# Substitutions in a nanobody against a Marinomonas YqcC-like protein

## The starting design

The starting design was a nanobody seated against helices and neighbouring loops of its target, a YqcC-like domain-containing protein from Marinomonas. All structures and binding outcomes here were computed, and none was measured.

Target sequence: MVVDIKRYHDLADLVLDLEVLMRESGAWECPVPTDEALQSTIPFAADSMAFNQWIRYIMVPRFKVIIEDGGVLPHSSNIADYASEANLEISQEGQRKIVHCIRMIDQLLNQRMS

Starting nanobody: QVQLQESGGGLVQAGESLRLSCAASGGTSSVYAMGWFRQAPGKEREFVASIDLKLPRKYAMDFVKGRFTISRDNSKNTLYLQMNSLKPEDTAVYYCAADRVGLHPGIEDEYDYWGQGTQVTVSS

Co-folded model of the target and the binder:
């Protein structure tokens, strides 16, 4: 099976864009979660950390590992729905941009390969 | 693609220990987390524990912390669940599962591959 290098490049670009948007909005500035919080079994670790902590310390590192490994990308992703309702304590414009970027990541991962 | 085969279930007395194994084959390089779920009669399947295959993280529900230990054989694609101090309420079918993303370790819908299950029965 031929690896689609473009999908990996597009994902890497979107993950970088997400980090930039979070830095611009101030959402990137958040404390490192505790070791206990990093072991949460609740979706998005919602019982133990803020959503911007989950993005910075869980989501972004995981996607970077997948990209670096050249591993099989997931066939489904549904992060943007949670992101649209999360309290990021930033401007509405900042949150809208972050949610849009996450939706583009979801769409990229949900795209069927032919 | 990925195939999972559980073993090690059986009948034990309360307070005893049991070690479950899950052998994984077929394209396992694309799996980022593996874990155990269980389903008691008349109940929904519930998350027990999982291990991240790339990061030094393990996850376990509170009801099994201190009693169950999840581990992996580095030389084989084999996942273990060491179950100590077993209680009758641990009686269930135990399923091995594998997750291609590893973002939500306790969420059943995130797991793409499943074994057939192995029965664990704990008598008082």
């Amino acid at each position: 099976m031929v690896v689609d290098i473009k999908r990996y490049h597009d994902l890497a670009d979107l993950v970088l864009d997400l980090e930039v948007l979070m830095r611009e909005s101030g959402a990137w500035e958040c404390p490192v979660p505790t070791d206990e919080a990093l072991q949460s079994t609740i979706p998005f670790a919602a019982d133990s950390m803020a959503f911007n902590q989950w993005i910075r310390y869980i989501m972004v590192p995981r996607f970077k590992v997948i990209i670096e490994d050249g591993g099989v990308l997931p066939h489904s992703s549904n992060i943007a729905d949670y992101a649209s309702e999360a309290n990021l304590e930033i401007s509405q414009e900042g949150q809208r941009k972050i949610v849009h970027c996450i939706r583009m990541i979801d769409q990229l991962l949900n795209q069927r390969m032919s | 693609q990925v195939q999972l085969q559980e073993s090690g279930g059986g009948l034990v007395q309360a307070g005893e220990s049991l070690r479950l194994s899950c052998a994984a084959s077929g394209g396992t390089s694309s799996v980022y987390a593996m874990g155990w779920f269980r389903q008691a009669p008349g109940k929904e399947r519930e998350f027990v524990a999982s291990i991240d295959l790339k990061l030094p993280r393990k996850y376990a529900m509170d009801f099994v912390k201190g009693r169950f230990t999840i581990s992996r054989d580095n030389s084989k694609n084999t996942l273990y669940l060491q179950m100590n101090s077993l209680k009758p309420e641990d009686t269930a079918v135990y399923y091995c599962a594998a997750d291609r993303v590893g973002l939500h370790p306790g969420i059943e819908d995130e797991y793409d591959y499943w074994g057939q299950g192995t029965q664990v029965t704990v008598s008082s």

Numbering runs sequentially along each chain and follows no antibody scheme.

In CDR3, L103 lay against target W54, R62 and F63, while H104 met target P43, F44 and W54. In CDR2, D52 and K54 formed salt bridges with target R62 and D69, respectively. Y32 of CDR1 also reached target D69, and framework residues F47 and M61 rested on target T41.

Each mutant was built from the incumbent, the best design so far, and compared with it.

## Y32F and R100K

Binder Y32 packed against target R62 and I66 and hydrogen-bonded to D69, while binder R100 bonded to the backbone of target L73. Changing them to phenylalanine and lysine left predicted stability about the same, so the incumbent stayed.

F32 touched target R62 and V65, and K100 touched target V72. New contacts, including a hydrogen bond from binder Y59 to target R62, may have offset the lost bonds.

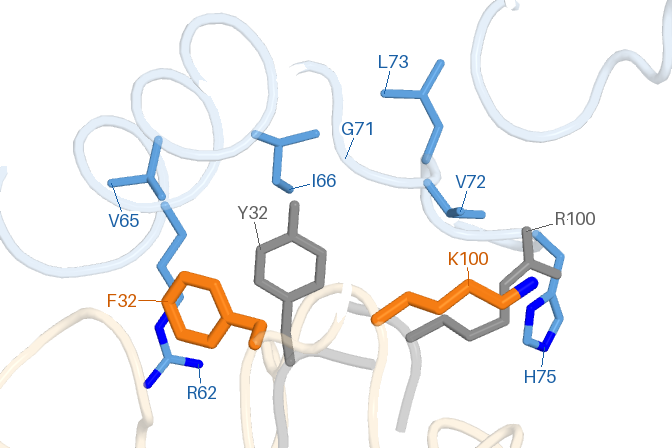
Y32F and R100K near target R62, V65, I66 and V72, with old side chains gray, new ones orange and target residues blue. The close-ups each come from a single predicted structure, whose polar contacts are dashed; the text counts only contacts that most of the models share.

## L103I and I107T

Isoleucine replaced binder L103, which sat against target W54, R62 and F63, and threonine replaced binder I107, which touched target P43. The pair was predicted to be roughly neutral and was not kept.

I103 retained leucine's partners, suggesting room for either branching pattern. T107 only grazed target P43, and binder M61 lost contact with target T41.

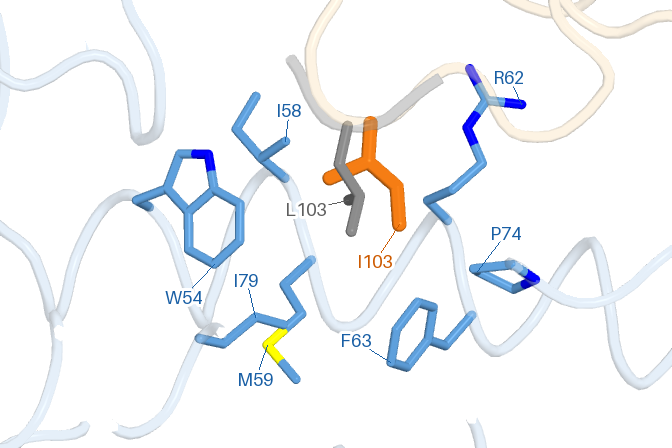
L103I among target W54, R62 and F63.

## K58R and H104G

Binder K58, which brushed target Q39, became arginine. Binder H104, which touched target P43, F44 and W54 and bonded to the F44 backbone, became glycine. Together they were predicted to destabilize the complex.

No reliable pose emerged. Removing a well-packed ring was a plausible cause, although neither substitution was tested alone.

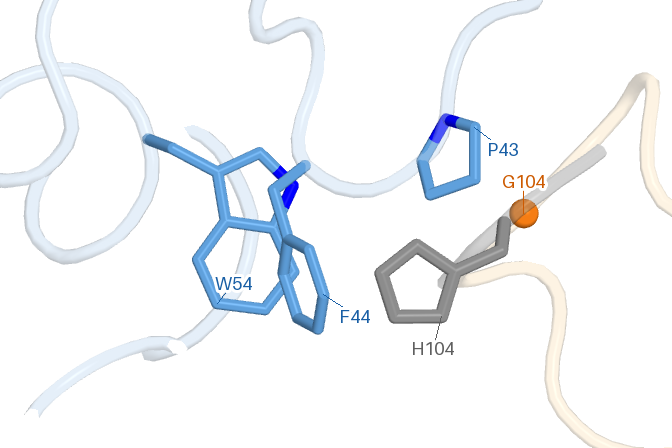
H104G beside target P43, F44 and W54.

## R57V and G102Q

Valine replaced binder R57, which skimmed target L38, Y57 and I58, and glutamine replaced binder G102, at the edge of target R62. The prediction was a less stable complex.

The nanobody could not be placed with confidence, and such faint original contacts did not explain why. Glycine may have allowed a bend that CDR3 needed.

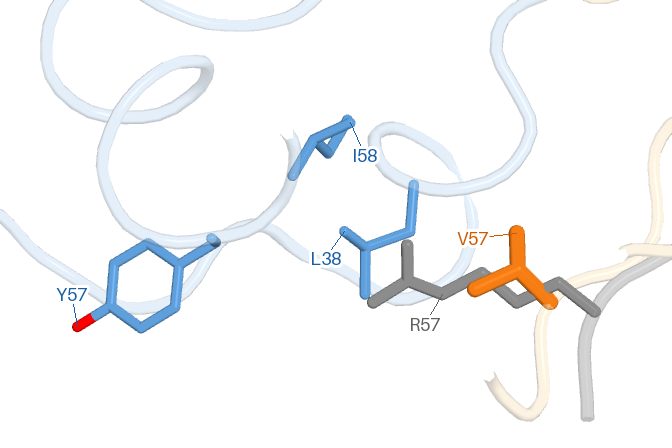
R57V near target L38, Y57 and I58.

## Y59P and L103I

This mutant put proline at binder Y59, which leaned on target Q39, and repeated L103I beside target W54, R62 and F63. The substitutions were predicted to destabilize the complex.

The binding geometry was uncertain. Since I103 had been tolerated earlier, suspicion fell on proline, which removes a backbone hydrogen-bond donor and can distort a strand.

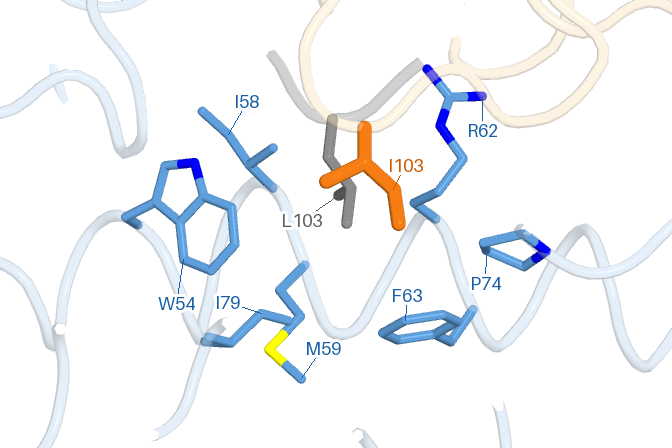
L103I with target W54, I58, R62 and F63.

## D52F and L103Y

Binder D52 paired with target R62, and binder L103 touched that arginine along with target W54 and F63. Introducing phenylalanine and tyrosine destabilized the modelled complex.

There was no dependable pose to inspect. Phenylalanine cannot form a salt bridge, and tyrosine may have crowded the space that leucine filled.

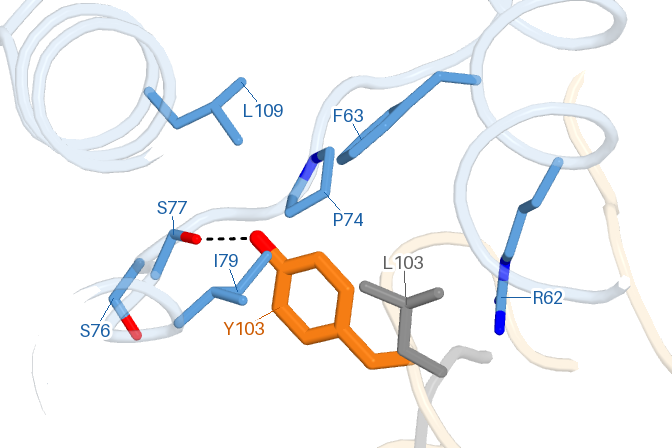
L103Y near target R62, F63, P74 and I79.

## V101T and H104G

Binder V101, which touched target P74 and bonded through its backbone to target R62, became threonine. H104G again removed the ring facing target P43, F44 and W54. Predicted stability fell.

Both mutants carrying G104 lacked a convincing pose, which suggested that the ring mattered. Threonine's hydroxyl may also have suited its nonpolar surroundings poorly.

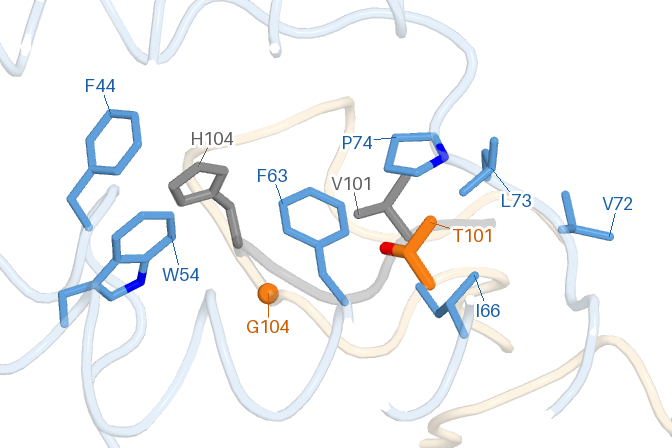
V101T and H104G with target F44, W54, I66 and P74.

## D52T and L103I

Threonine replaced binder D52, the charged partner of target R62, alongside L103I at the contact with target W54, R62 and F63. This combination was predicted to destabilize the complex.

No clear binding mode appeared. Small and large neutral residues at position 52 had now both accompanied a decline, pointing to the lost salt bridge as a likely cause.

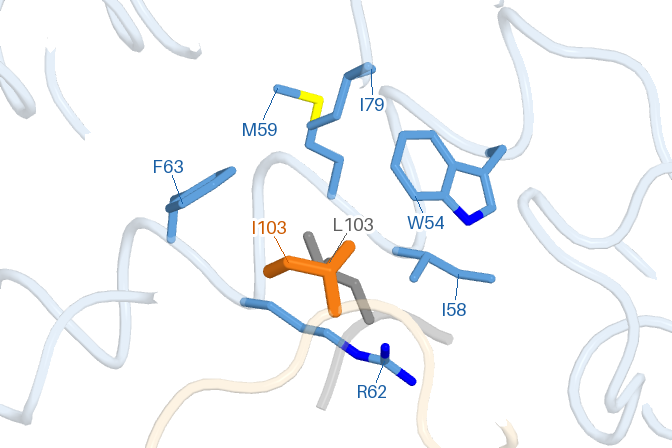
L103I beside target W54, M59, R62 and F63.

## R57I and G106Y

Binder R57, loosely touching target L38, Y57 and I58, became isoleucine, and binder G106, just reaching target T41, became tyrosine. The computed effect was destabilizing.

The pose was unresolved, and so was the reason. Tyrosine may have been too bulky, or position 57 may have disfavored β-branched side chains.

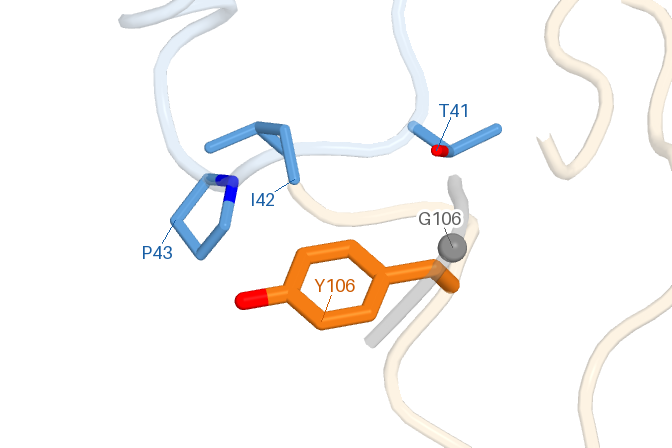
G106Y next to target T41, I42 and P43.

## K54R and H104F

Arginine replaced binder K54, which touched target V65 and paired with D69. Phenylalanine replaced binder H104, which lay against target P43, F44 and W54. The pair was predicted to stabilize the complex, and this mutant became the incumbent.

R54 kept the salt bridge. F104 kept histidine's packing partners without its hydrogen bond, and binder L103 gained contact with target I58. A nonpolar ring plausibly suited this patch of proline and aromatic residues better, though arginine may have contributed too.

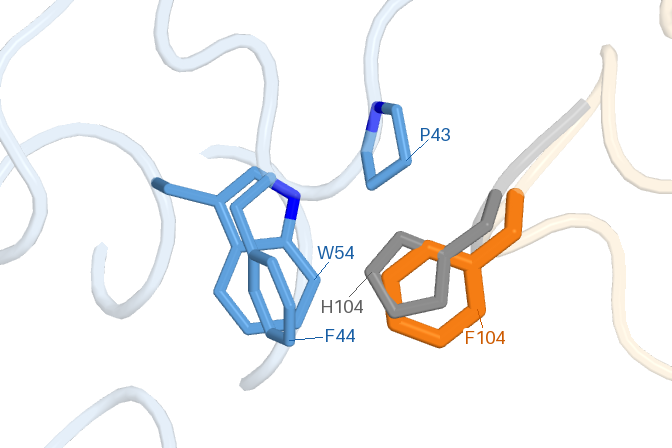
H104F against target P43, F44 and W54.

## L55F and I107V

Binder L55, which scarcely reached target R62, grew to phenylalanine, while binder I107, resting on target P43, shrank to valine. These substitutions were predicted to stabilize the complex greatly, and they joined R54 and F104 in the new incumbent.

F55 packed against target P61 and R62, whereas V107 made only glancing contact with target P43. The added ring surface seemed the likelier source of the gain, which came even though binder R57 now sat near the similarly charged target R62.

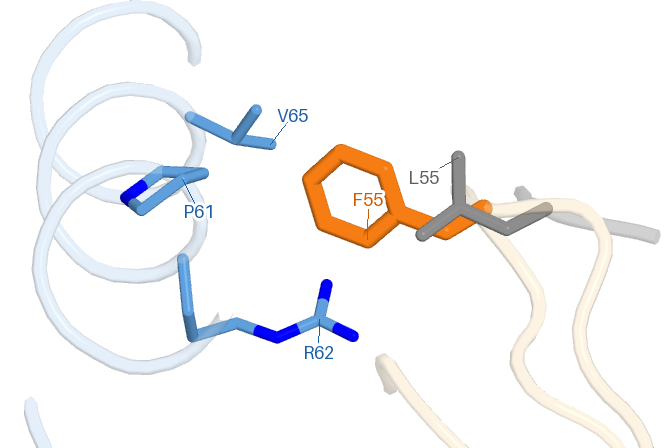
L55F beside target P61, R62 and V65.

## Y32F and V101P

Binder Y32 now touched target R62, V65 and I66 and bonded to D69. Binder V101 touched target P74 and bonded through its backbone to target R62. Substituting phenylalanine and proline was predicted to destabilize the complex severely.

F32 kept its packing and P101 lay against target I66 and V72, but both hydrogen bonds disappeared. A new backbone bond from binder G102 to target R62 apparently did not compensate. F32 had been tolerated before, making proline's constrained backbone the stronger suspect.

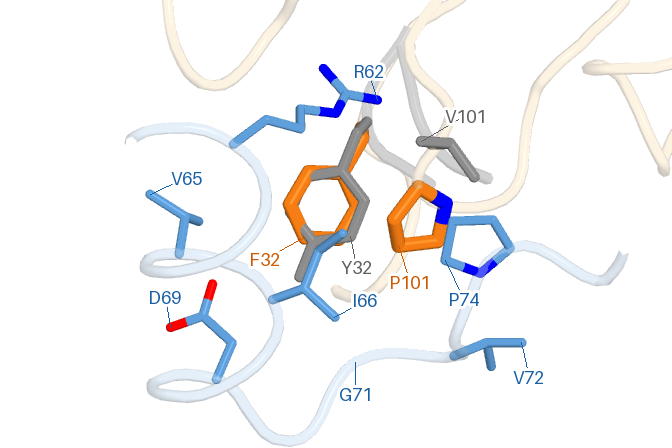
Y32F and V101P near target R62, I66, D69 and V72.

## Y32W and D112G

Tryptophan replaced binder Y32, the hydrogen-bond partner of target D69, and glycine replaced binder D112, which grazed target H75. Predicted stability dropped sharply.

W32 touched target V65, I66 and G71 but lost R62 and D69, and G112 had no lasting contact. Backbone bonds from binder K58 and V101 also vanished, so the larger ring or a more flexible CDR3 may have shifted the interface.

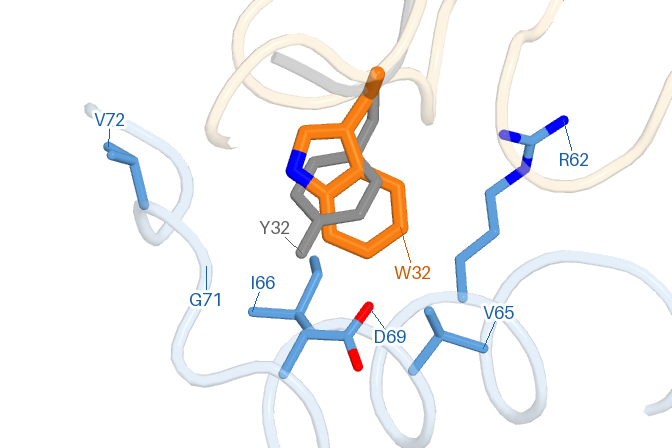
Y32W among target V65, I66, D69 and G71.

## R100K and G106P

Binder R100, now resting on target V72, became lysine, and binder G106, at the fringe of target T41, became proline. The pair strongly destabilized the modelled complex.

No trustworthy pose resulted. K100 had appeared in a neutral mutant, so proline more probably caused the loss by restricting the loop.

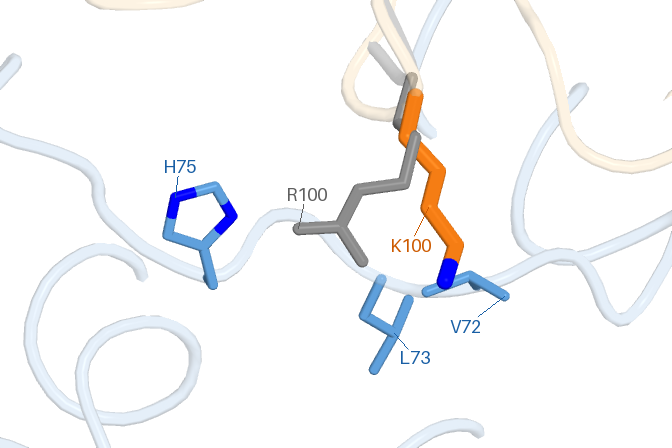
R100K near target V72, L73 and H75, with the mutant overlaid on the incumbent's pose.

## R54K and F104P

Binder R54, which touched target V65 and paired with D69, reverted to lysine. Proline replaced binder F104 opposite target P43, F44 and W54. A large destabilization was predicted.

The nanobody's placement was uncertain. Lysine had supported the salt bridge in the starting design, so losing the aromatic ring and constraining the backbone offered the better explanation.

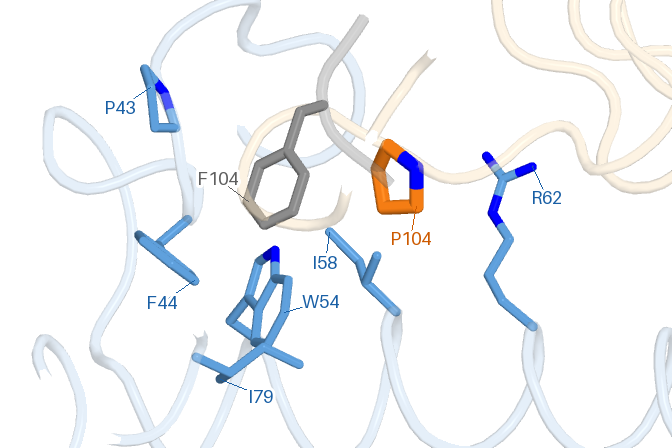
F104P with target P43, F44 and W54.

## R54N and Y59L

Asparagine replaced binder R54, the salt-bridge partner of target D69, and leucine replaced binder Y59 against target Q39. Together they were predicted to destabilize the complex substantially.

N54 hydrogen-bonded to target R62 instead, and L59 touched target Q39 and T41. The missing charge pair probably outweighed the new contacts, though losing tyrosine's ring could also have mattered.

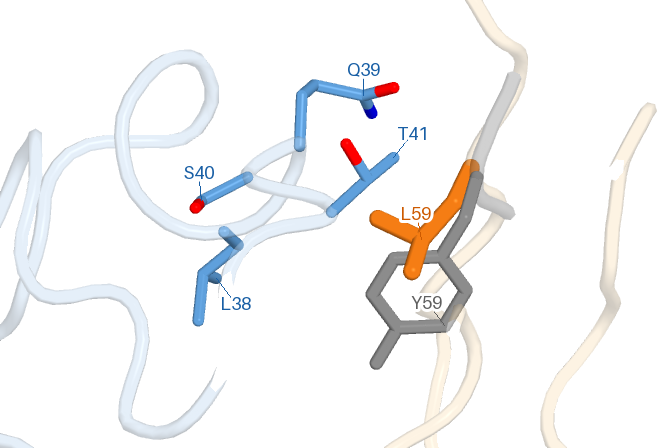
Y59L beside target Q39, S40 and T41.

## R54K and F55L

This mutant restored the original residues at binder R54, which met target V65 and D69, and binder F55, which covered target P61 and R62. The reversions were predicted to destabilize the complex.

K54 kept the salt bridge but lost target V65, and L55 hardly reached target R62. Binder K58 also lost its backbone bond to target Q39. The result fitted a packing role for F55 without separating it from that of R54.

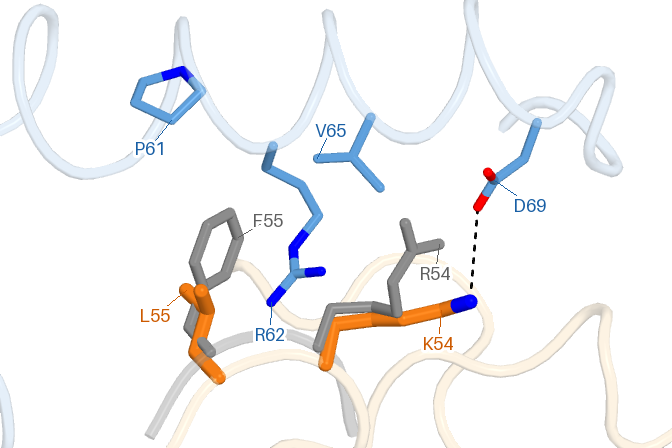
R54K and F55L near target P61, R62, V65 and D69.

## R57S and G106Q

Serine replaced binder R57, which packed against target L38 close to the positive target R62. Glutamine replaced binder G106, which skirted target T41. The complex was predicted to be far less stable.

No credible pose remained, despite the removal of a possible repulsion. Every mutant altering position 57 or 106 had fared worse, perhaps because these residues supported the loop shapes.

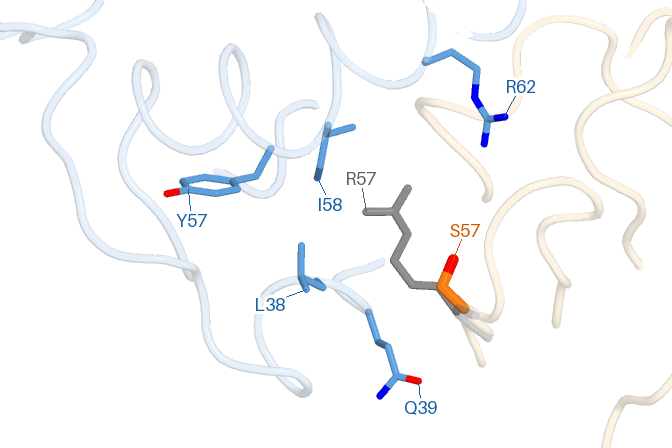
R57S near target L38, I58 and R62, with the mutant superimposed on the incumbent's pose.

## The final design

The best design carried K54R, L55F, H104F and I107V. It was predicted to form a much more stable complex than the starting nanobody, with moderate confidence in the modelled interface.

Final sequence: QVQLQESGGGLVQAGESLRLSCAASGGTSSVYAMGWFRQAPGKEREFVASIDLRFPRKYAMDFVKGRFTISRDNSKNTLYLQMNSLKPEDTAVYYCAADRVGLFPGVEDEYDYWGQGTQVTVSS

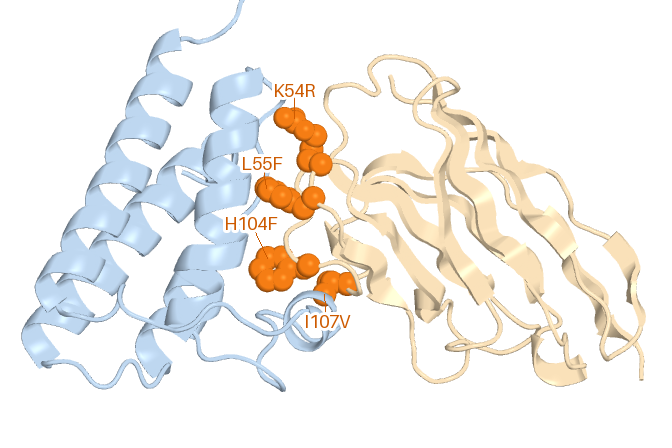
The final complex, with the target pale blue, the binder pale orange and the side chains changed by K54R, L55F, H104F and I107V as orange spheres.

## What this target wants from a binder

Because substitutions came in pairs, individual preferences remain inferences. Along the target helix bearing R62 and D69, the predictions favored complementary charges: aspartate at binder position 52 and a positive side chain, preferably arginine, at 54. They also favored phenylalanine at binder 55 over target P61 and R62, and at binder 104 against target P43, F44 and W54.

A medium-sized aliphatic residue at binder 103 suited target R62 and F63. Tyrosine at binder 32 and valine at 101 each combined packing with a hydrogen bond, while position 107 appeared to tolerate smaller residues.

The predictions disfavored mutants that neutralized binder 52 or 54, removed the aromatic ring at 104, enlarged 32 or 103, or put proline at 59, 101, 104 or 106. They also favored keeping binder R57, G102 and G106, however modest their contacts with the target looked.